Client: One arginine on a strand of this target is modelled against aromatic, polar and acidic side chains of my nanobody. The target is an OST-HTH/LOTUS domain-containing protein from Sphingomonadaceae, possibly just one domain of it.

Target sequence: MKKPPTAAVPLIRTALAQLDDLDSWHSLGAVGSRLNVLLSDFDPRTYGCSKLLSLIEKSGAFNVRRDDLRVYIRPKKD

Starting nanobody: QVQLQESGGGLVQAGGSLRLSCAASGRTFSIDYMGWFRQAPGKEREFVATISWDTGSAYYTDSVKGRFTISRDNAKNTVYLQMNSLKPDDTAVYYCAAERFIDNWWSTELIPLYWGQGTQVTVSS

Folding the sequences together gives this model.
Amino acid sequence: MKKPPTAAVPLIRTALAQLDDLDSWHSLGAVGSRLNVLLSDFDPRTYGCSKLLSLIEKSGAFNVRRDDLRVYIRPKKD
Amino acid sequence: QVQLQESGGGLVQAGGSLRLSCAASGRTFSIDYMGWFRQAPGKEREFVATISWDTGSAYYTDSVKGRFTISRDNAKNTVYLQMNSLKPDDTAVYYCAAERFIDNWWSTELIPLYWGQGTQVTVSS
Repeated sequence: MKKPPTAAVPLIRTALAQLDDLDSWHSLGAVGSRLNVLLSDFDPRTYGCSKLLSLIEKSGAFNVRRDDLRVYIRPKKD
Repeated sequence: QVQLQESGGGLVQAGGSLRLSCAASGRTFSIDYMGWFRQAPGKEREFVATISWDTGSAYYTDSVKGRFTISRDNAKNTVYLQMNSLKPDDTAVYYCAAERFIDNWWSTELIPLYWGQGTQVTVSS
């Protein structure tokens, strides 16, 4: 049974917080590596997504920025 | 294994608009993003805009935000770049590119694997 993309938000926020300041821009690779440390069986396919970035985009909880070929994310502010 | 066919370039006066199209054929299921790069004479190629094949999320370089809009039609395997409020600085050869993440599900860097032939956009003052 697949979970909705929003169900991944707490885990992704935890990964961001462990990398540095939660509200900083973090590279997608750093986030992915930290997620793997937090949950060794983490897999975007659990949430119906084939890629981590797709999961982040569909979750709606993160700002995404692209700098040429590199992708960075941070939580949306409310 | 992916072929890209561009169209829509041309000559336009400053403040005008153009719409570029890029049709993809072949093994398109392997593409993560499709979008546009441009190269002005004497300059390096630069990223312009890209759109996720899966989610439709669009990303732009800062100099085109608010003026350019990228969109996709997955049924036709085609992306479009609507270019409004064109400036002479937008003059360049625009290349369609199909991009893929390197390696696995958490890859950090997109690689433009396939390129179109390029279409000239010229903006006169």

Consultant: That is the target's R66, counting sequentially along each chain rather than by antibody conventions. Nearby, the target offers hydrophobic L28, L53, L69 and V71, and charged K51, E57 and K58. Every structure and outcome here is computed, with no binding measured.

Client: The first trial edits the binder from F to D at position 29, A to T at 58 and L to F at 110. Only L110, in CDR3, reaches the target, grazing R66, L69 and V71. How would this change engagement?

Consultant: It greatly strengthens predicted engagement and becomes the running best. F110 rests against all those target residues and forms a backbone hydrogen bond with L69. The binder's D32 gains a salt bridge to K51 and its F101 reaches K51 and V71, while its W106 leaves G32. The ring probably fills the patch better, though the edits are not separated.

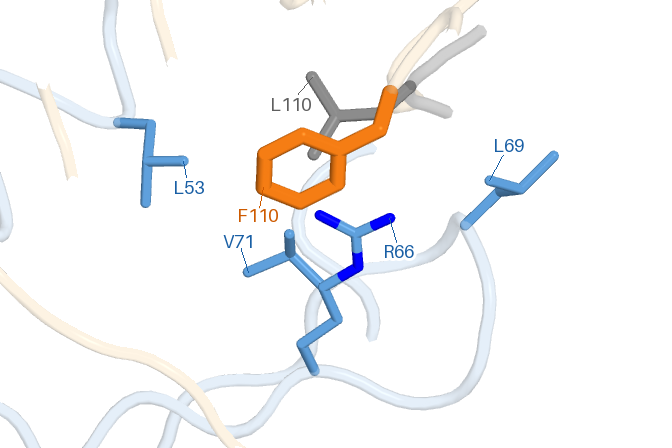
L to F at binder position 110 beside target L53, R66, L69 and V71, with the old side chain gray, the new one orange and the target blue. These views use one predicted model apiece and draw its polar contacts as dashes; some don't hold up in repeat predictions, and the text doesn't count them.

Client: Suppose we change D to Q at position 32, T to N at 55 and T to L at 108. D32 pairs with the target's K51, T55 touches S54, E57 and K58, and T108 lies against L28 and G29. Would the binder be poorer?

Consultant: Yes, much poorer in the prediction, with no reliable placement on the target. Glutamine cannot keep the salt bridge, and leucine may crowd the helix at G29, but any of the edits could be responsible.

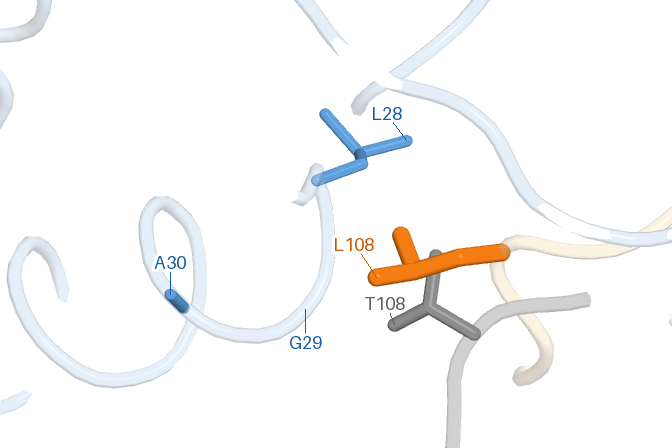
T to L at position 108, overlaid on the earlier pose, near target L28, G29 and A30.

Client: Take Y to R at position 59, E to W at 99 and F to W at 110. Y59 hydrogen-bonds to the target's E57 and touches V64 and R66, E99 pairs with R66, and F110 covers R66, L69 and V71. Is this a gain-of-binding variant?

Consultant: No, it is predicted to lose binding heavily, and its pose is uncertain. Every edit disturbs a partner of R66, and trading an acid for bulk while adding a positive charge plausibly makes that arginine unwelcome.

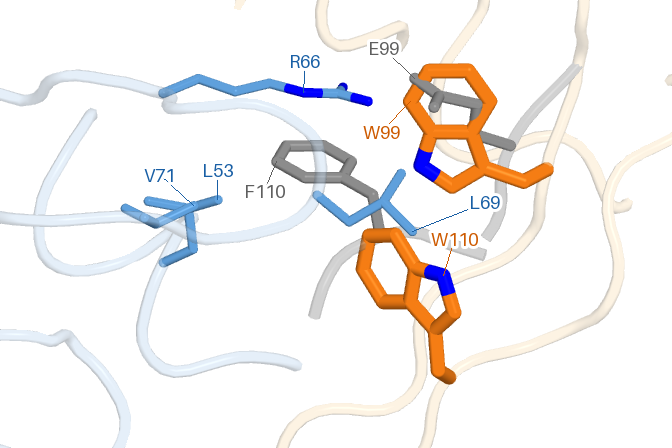
F to W at position 110 and E to W at 99, overlaid on the earlier pose, with target L53, R66, L69 and V71.

Client: What about S to Y at position 57, E to W at 99 and D to N at 103? S57 touches the target's E57, E99 pairs with R66, and D103 touches K51 and hydrogen-bonds to the backbone of L52 and L53. Harmful or helpful?

Consultant: Very harmful, the prediction suggests, and no dependable pose emerges. Removing acids beside the target's R66 and K51 may be the cause, or the larger rings may not fit.

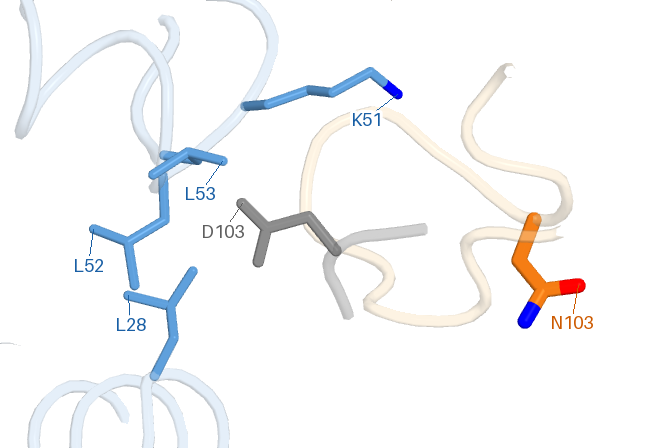
D to N at position 103, overlaid on the earlier pose, with target L28, K51, L52 and L53.

Client: Consider Y to K at position 33, D to Q at 103 and F to W at 110. Y33 touches the target's L53 and hydrogen-bonds to E57, D103 holds the L52 and L53 backbone, and F110 covers the V71 patch. Does this strengthen binding?

Consultant: No, predicted binding gets far weaker, without a trustworthy pose. The target's L52 and L53 appear to start a helix, where exposed backbone amides favor an acid, so glutamine may suit them poorly. The other edits could matter as much.

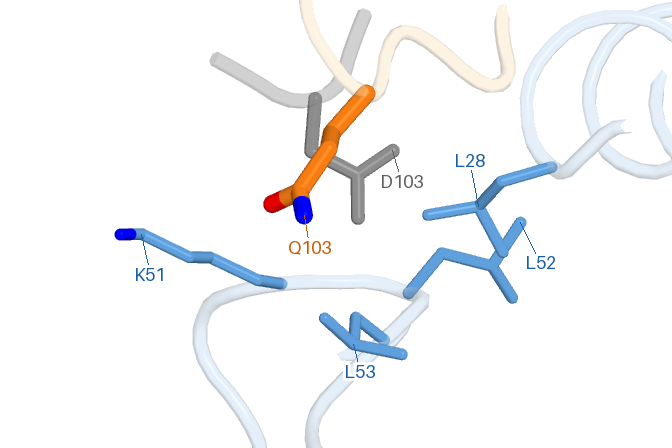
D to Q at position 103 beside target L28, K51, L52 and L53.

Client: How would D to Y at position 32, D to F at 54 and S to D at 57 change engagement? D32 and D54 pair with the target's K51 and K58, and S57 touches its E57.

Consultant: They sharply weaken predicted engagement and leave the placement unresolved. Both lysines lose their partners and an acid lands beside the target's E57, so mismatched charge is a likely explanation.

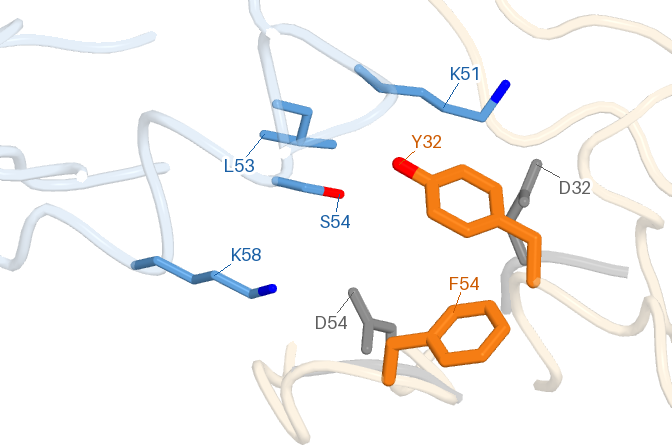
D to Y at position 32 and D to F at 54, overlaid on the earlier pose, with target K51, L53, S54 and K58.

Client: Suppose the only edit is S to G at position 57, in CDR2, where the serine rests on the target's E57. Would the binder be poorer?

Consultant: Yes, far poorer by prediction. Glycine hardly reaches E57, although the binder's Y59 now leans on it. That small shift does not explain so large a drop; added loop flexibility may contribute.

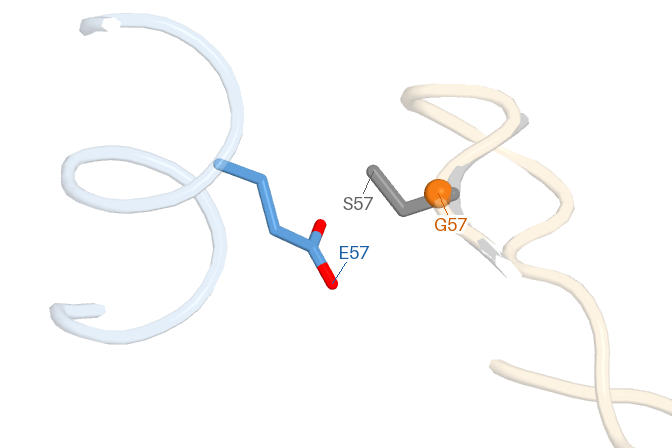
S to G at position 57 beside target E57.

Client: Would Y to L at position 33, Y to F at 59 and F to Y at 101 count as a gain of binding? Both tyrosines hydrogen-bond to the target's E57, and F101 sits among L28, K51, L53 and V71.

Consultant: No, the computed loss is large, with no convincing pose. The target's E57 loses its tyrosine hydroxyls while a new hydroxyl enters a mostly greasy patch. Either could be costly.

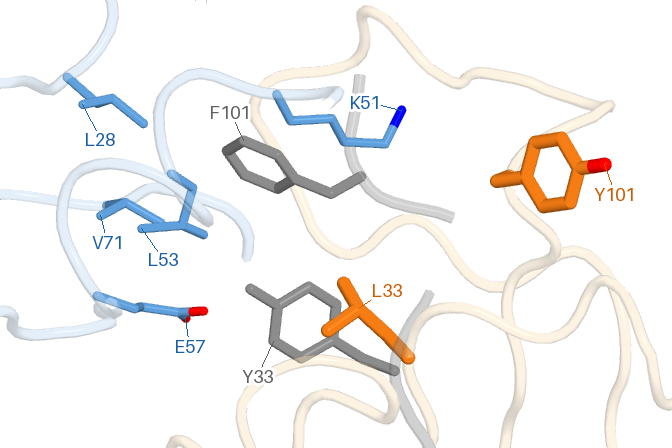
F to Y at position 101 and Y to L at 33, overlaid on the earlier pose, with target L28, K51, L53, E57 and V71.

Client: Is D to Q at position 32, with T to Q at 108 and F to Y at 110, harmful or helpful? The old residues meet the target at K51, at L28 and G29, and at R66, L69 and V71, respectively.

Consultant: Strongly harmful, as modelled, and the binder finds no settled position. The K51 salt bridge cannot survive, and larger polar groups face hydrophobic surfaces, though I cannot apportion the blame.

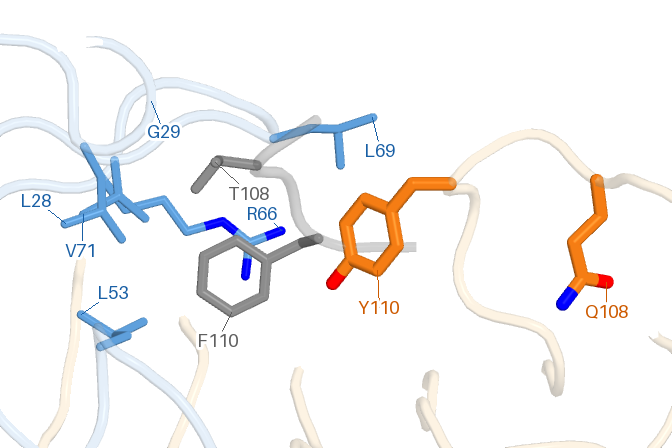
F to Y at position 110 and T to Q at 108, overlaid on the earlier pose, with target L28, G29, L53, R66, L69 and V71.

Client: Do T to V at position 55, Y to D at 59 and P to K at 112 strengthen binding? T55 and Y59 hydrogen-bond to the target's E57, and P112 touches its L69.

Consultant: No, binding is expected to get much weaker, and the pose is unreliable. Valine lacks the hydroxyl, aspartate may repel E57, and lysine puts charge by a leucine. All are plausible causes.

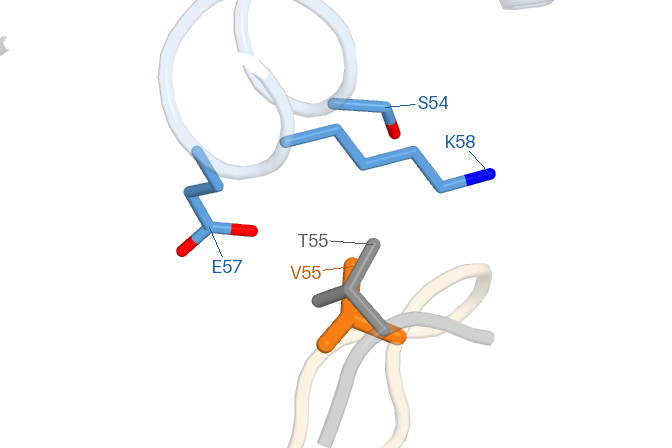
T to V at position 55 beside target S54, E57 and K58.

Client: How would S to A at position 57 change engagement? The serine is still against the target's E57.

Consultant: It strengthens predicted engagement and becomes the running best. Alanine keeps the same contact, so the contacts alone do not explain the gain. Perhaps a methyl supplies the packing and restraint glycine lacks, without a hydroxyl to bury.

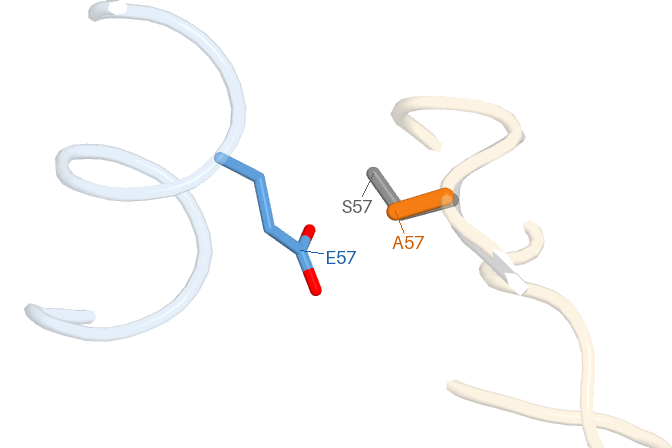
S to A at position 57 beside target E57.

Client: Suppose we add T to Y at position 55. The threonine touches the target's S54, E57 and K58 and hydrogen-bonds to E57. A poorer binder?

Consultant: Yes, predicted to be poorer. Tyrosine keeps those contacts, but the binder's neighboring D54 loses its salt bridge to K58. The bulky ring may push that pair apart.

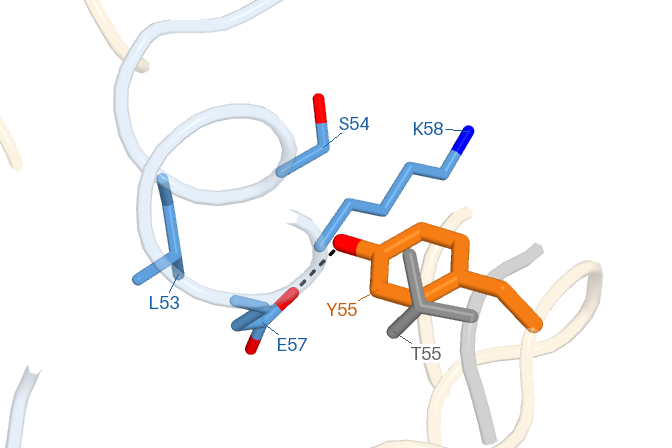
T to Y at position 55 beside target L53, S54, E57 and K58.

Client: Is Y to R at position 33, in CDR1, a gain-of-binding variant? The tyrosine lies on the target's L53 and hydrogen-bonds to E57.

Consultant: No, predicted binding falls steeply, and no credible pose remains. Arginine could in principle pair with E57, but the site seems to prefer a rigid ring presenting a hydroxyl. The lysine and leucine variants fit that reading, though they carry other edits.

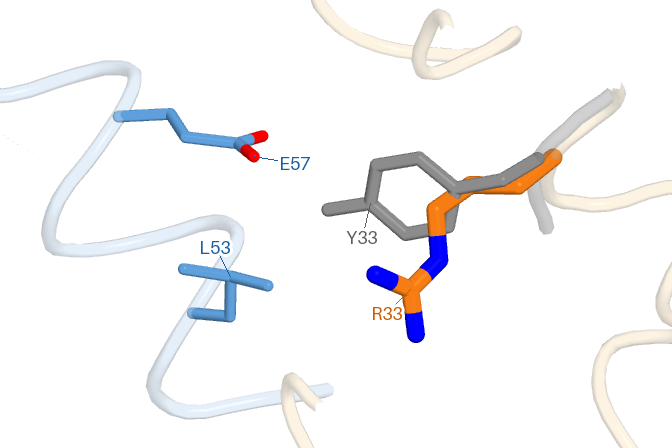
Y to R at position 33, overlaid on the earlier pose, with target L53 and E57.

Client: Is F to I at position 110 harmful or helpful? The ring covers the target's R66, L69 and V71, with a backbone hydrogen bond to L69.

Consultant: Very harmful, by prediction. Isoleucine retains only R66, and the binder's F101 also loses V71. New contacts from the binder's D54 to S54, and its W105 to F42 and P44, do not compensate. A shorter, branched side chain probably cannot span the patch.

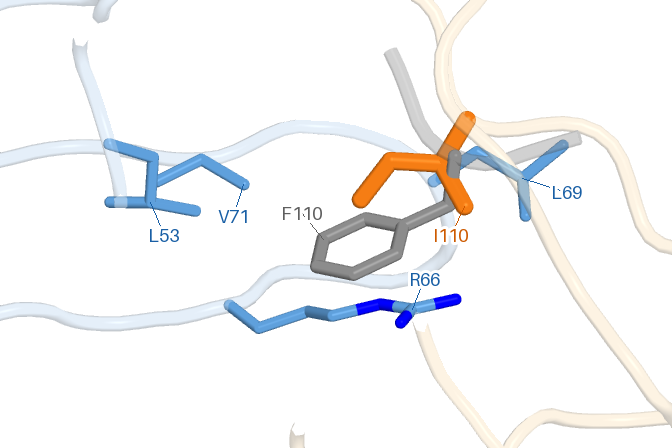
F to I at position 110 beside target L53, R66, L69 and V71.

Client: Take W to L at position 53, D to E at 103 and W to L at 106. Neither tryptophan steadily touches the target, while D103 meets K51, L52 and L53. Does this strengthen binding?

Consultant: Yes, predicted binding strengthens, making this the running best. E103 keeps the same contacts, including the backbone hydrogen bonds, neither leucine engages the target, and the binder's Y33 loses L53. The contacts do not account for the gain, and no single edit can be credited.

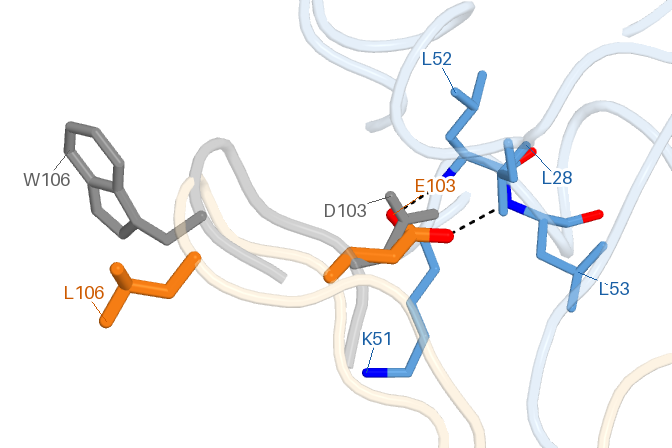
D to E at position 103 and W to L at 106, with target L28, K51, L52 and L53.

Client: How would F to Y at position 110, by itself, change engagement? The phenylalanine still covers the target's R66, L69 and V71.

Consultant: It greatly weakens predicted engagement. Tyrosine touches R66 and L69 but loses V71 and the backbone hydrogen bond, and the binder's E109 slips off L69. The hydroxyl probably fits badly in this snug, nonpolar spot and displaces the loop.

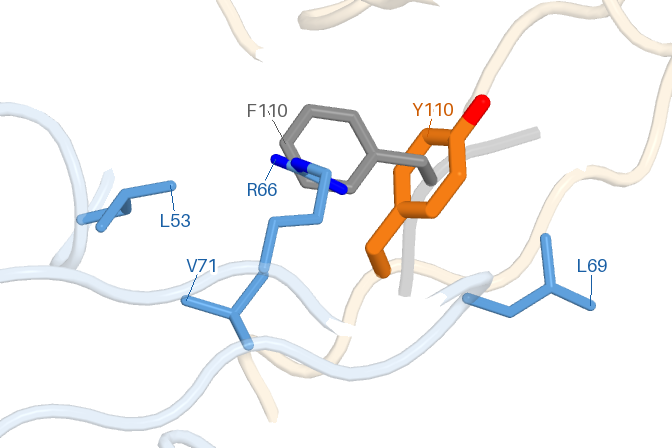
F to Y at position 110 beside target L53, R66, L69 and V71.

Client: Which design is best overall?

Consultant: The one carrying F to D at position 29, W to L at 53, S to A at 57, A to T at 58, D to E at 103, W to L at 106 and L to F at 110. It is predicted to bind far better than the start, with a confidently modelled interface.

Its sequence: QVQLQESGGGLVQAGGSLRLSCAASGRTDSIDYMGWFRQAPGKEREFVATISLDTGATYYTDSVKGRFTISRDNAKNTVYLQMNSLKPDDTAVYYCAAERFIENWLSTEFIPLYWGQGTQVTVSS

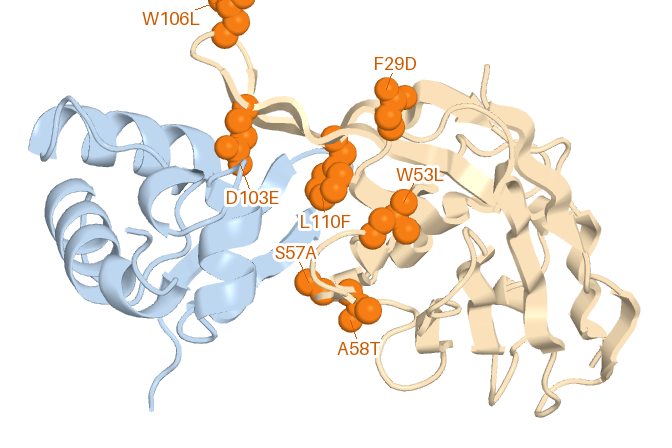
The final complex, with the target pale blue, the binder pale orange and side chains that differ from the start as orange spheres.

Client: So what does this target want from a binder?

Consultant: The predictions favor phenylalanine at binder position 110, over the target's R66, L69 and V71. Around the target's E57, they favor tyrosine at 33, compact threonine at 55 and alanine at 57. Single edits support each of these.

With less direct support, they favor keeping the binder's Y59 by E57 and R66, F101 in the L28, L53 and V71 patch, and a small residue at 108 against G29. They also favor acids at 54 for the target's K58, at 99 for R66, and at 103 for the L52 and L53 backbone.

They argue against isoleucine or tyrosine at 110, arginine at 33, a bulky ring at 55 and glycine at 57, and more tentatively against removing the acids that face the target's positive charges.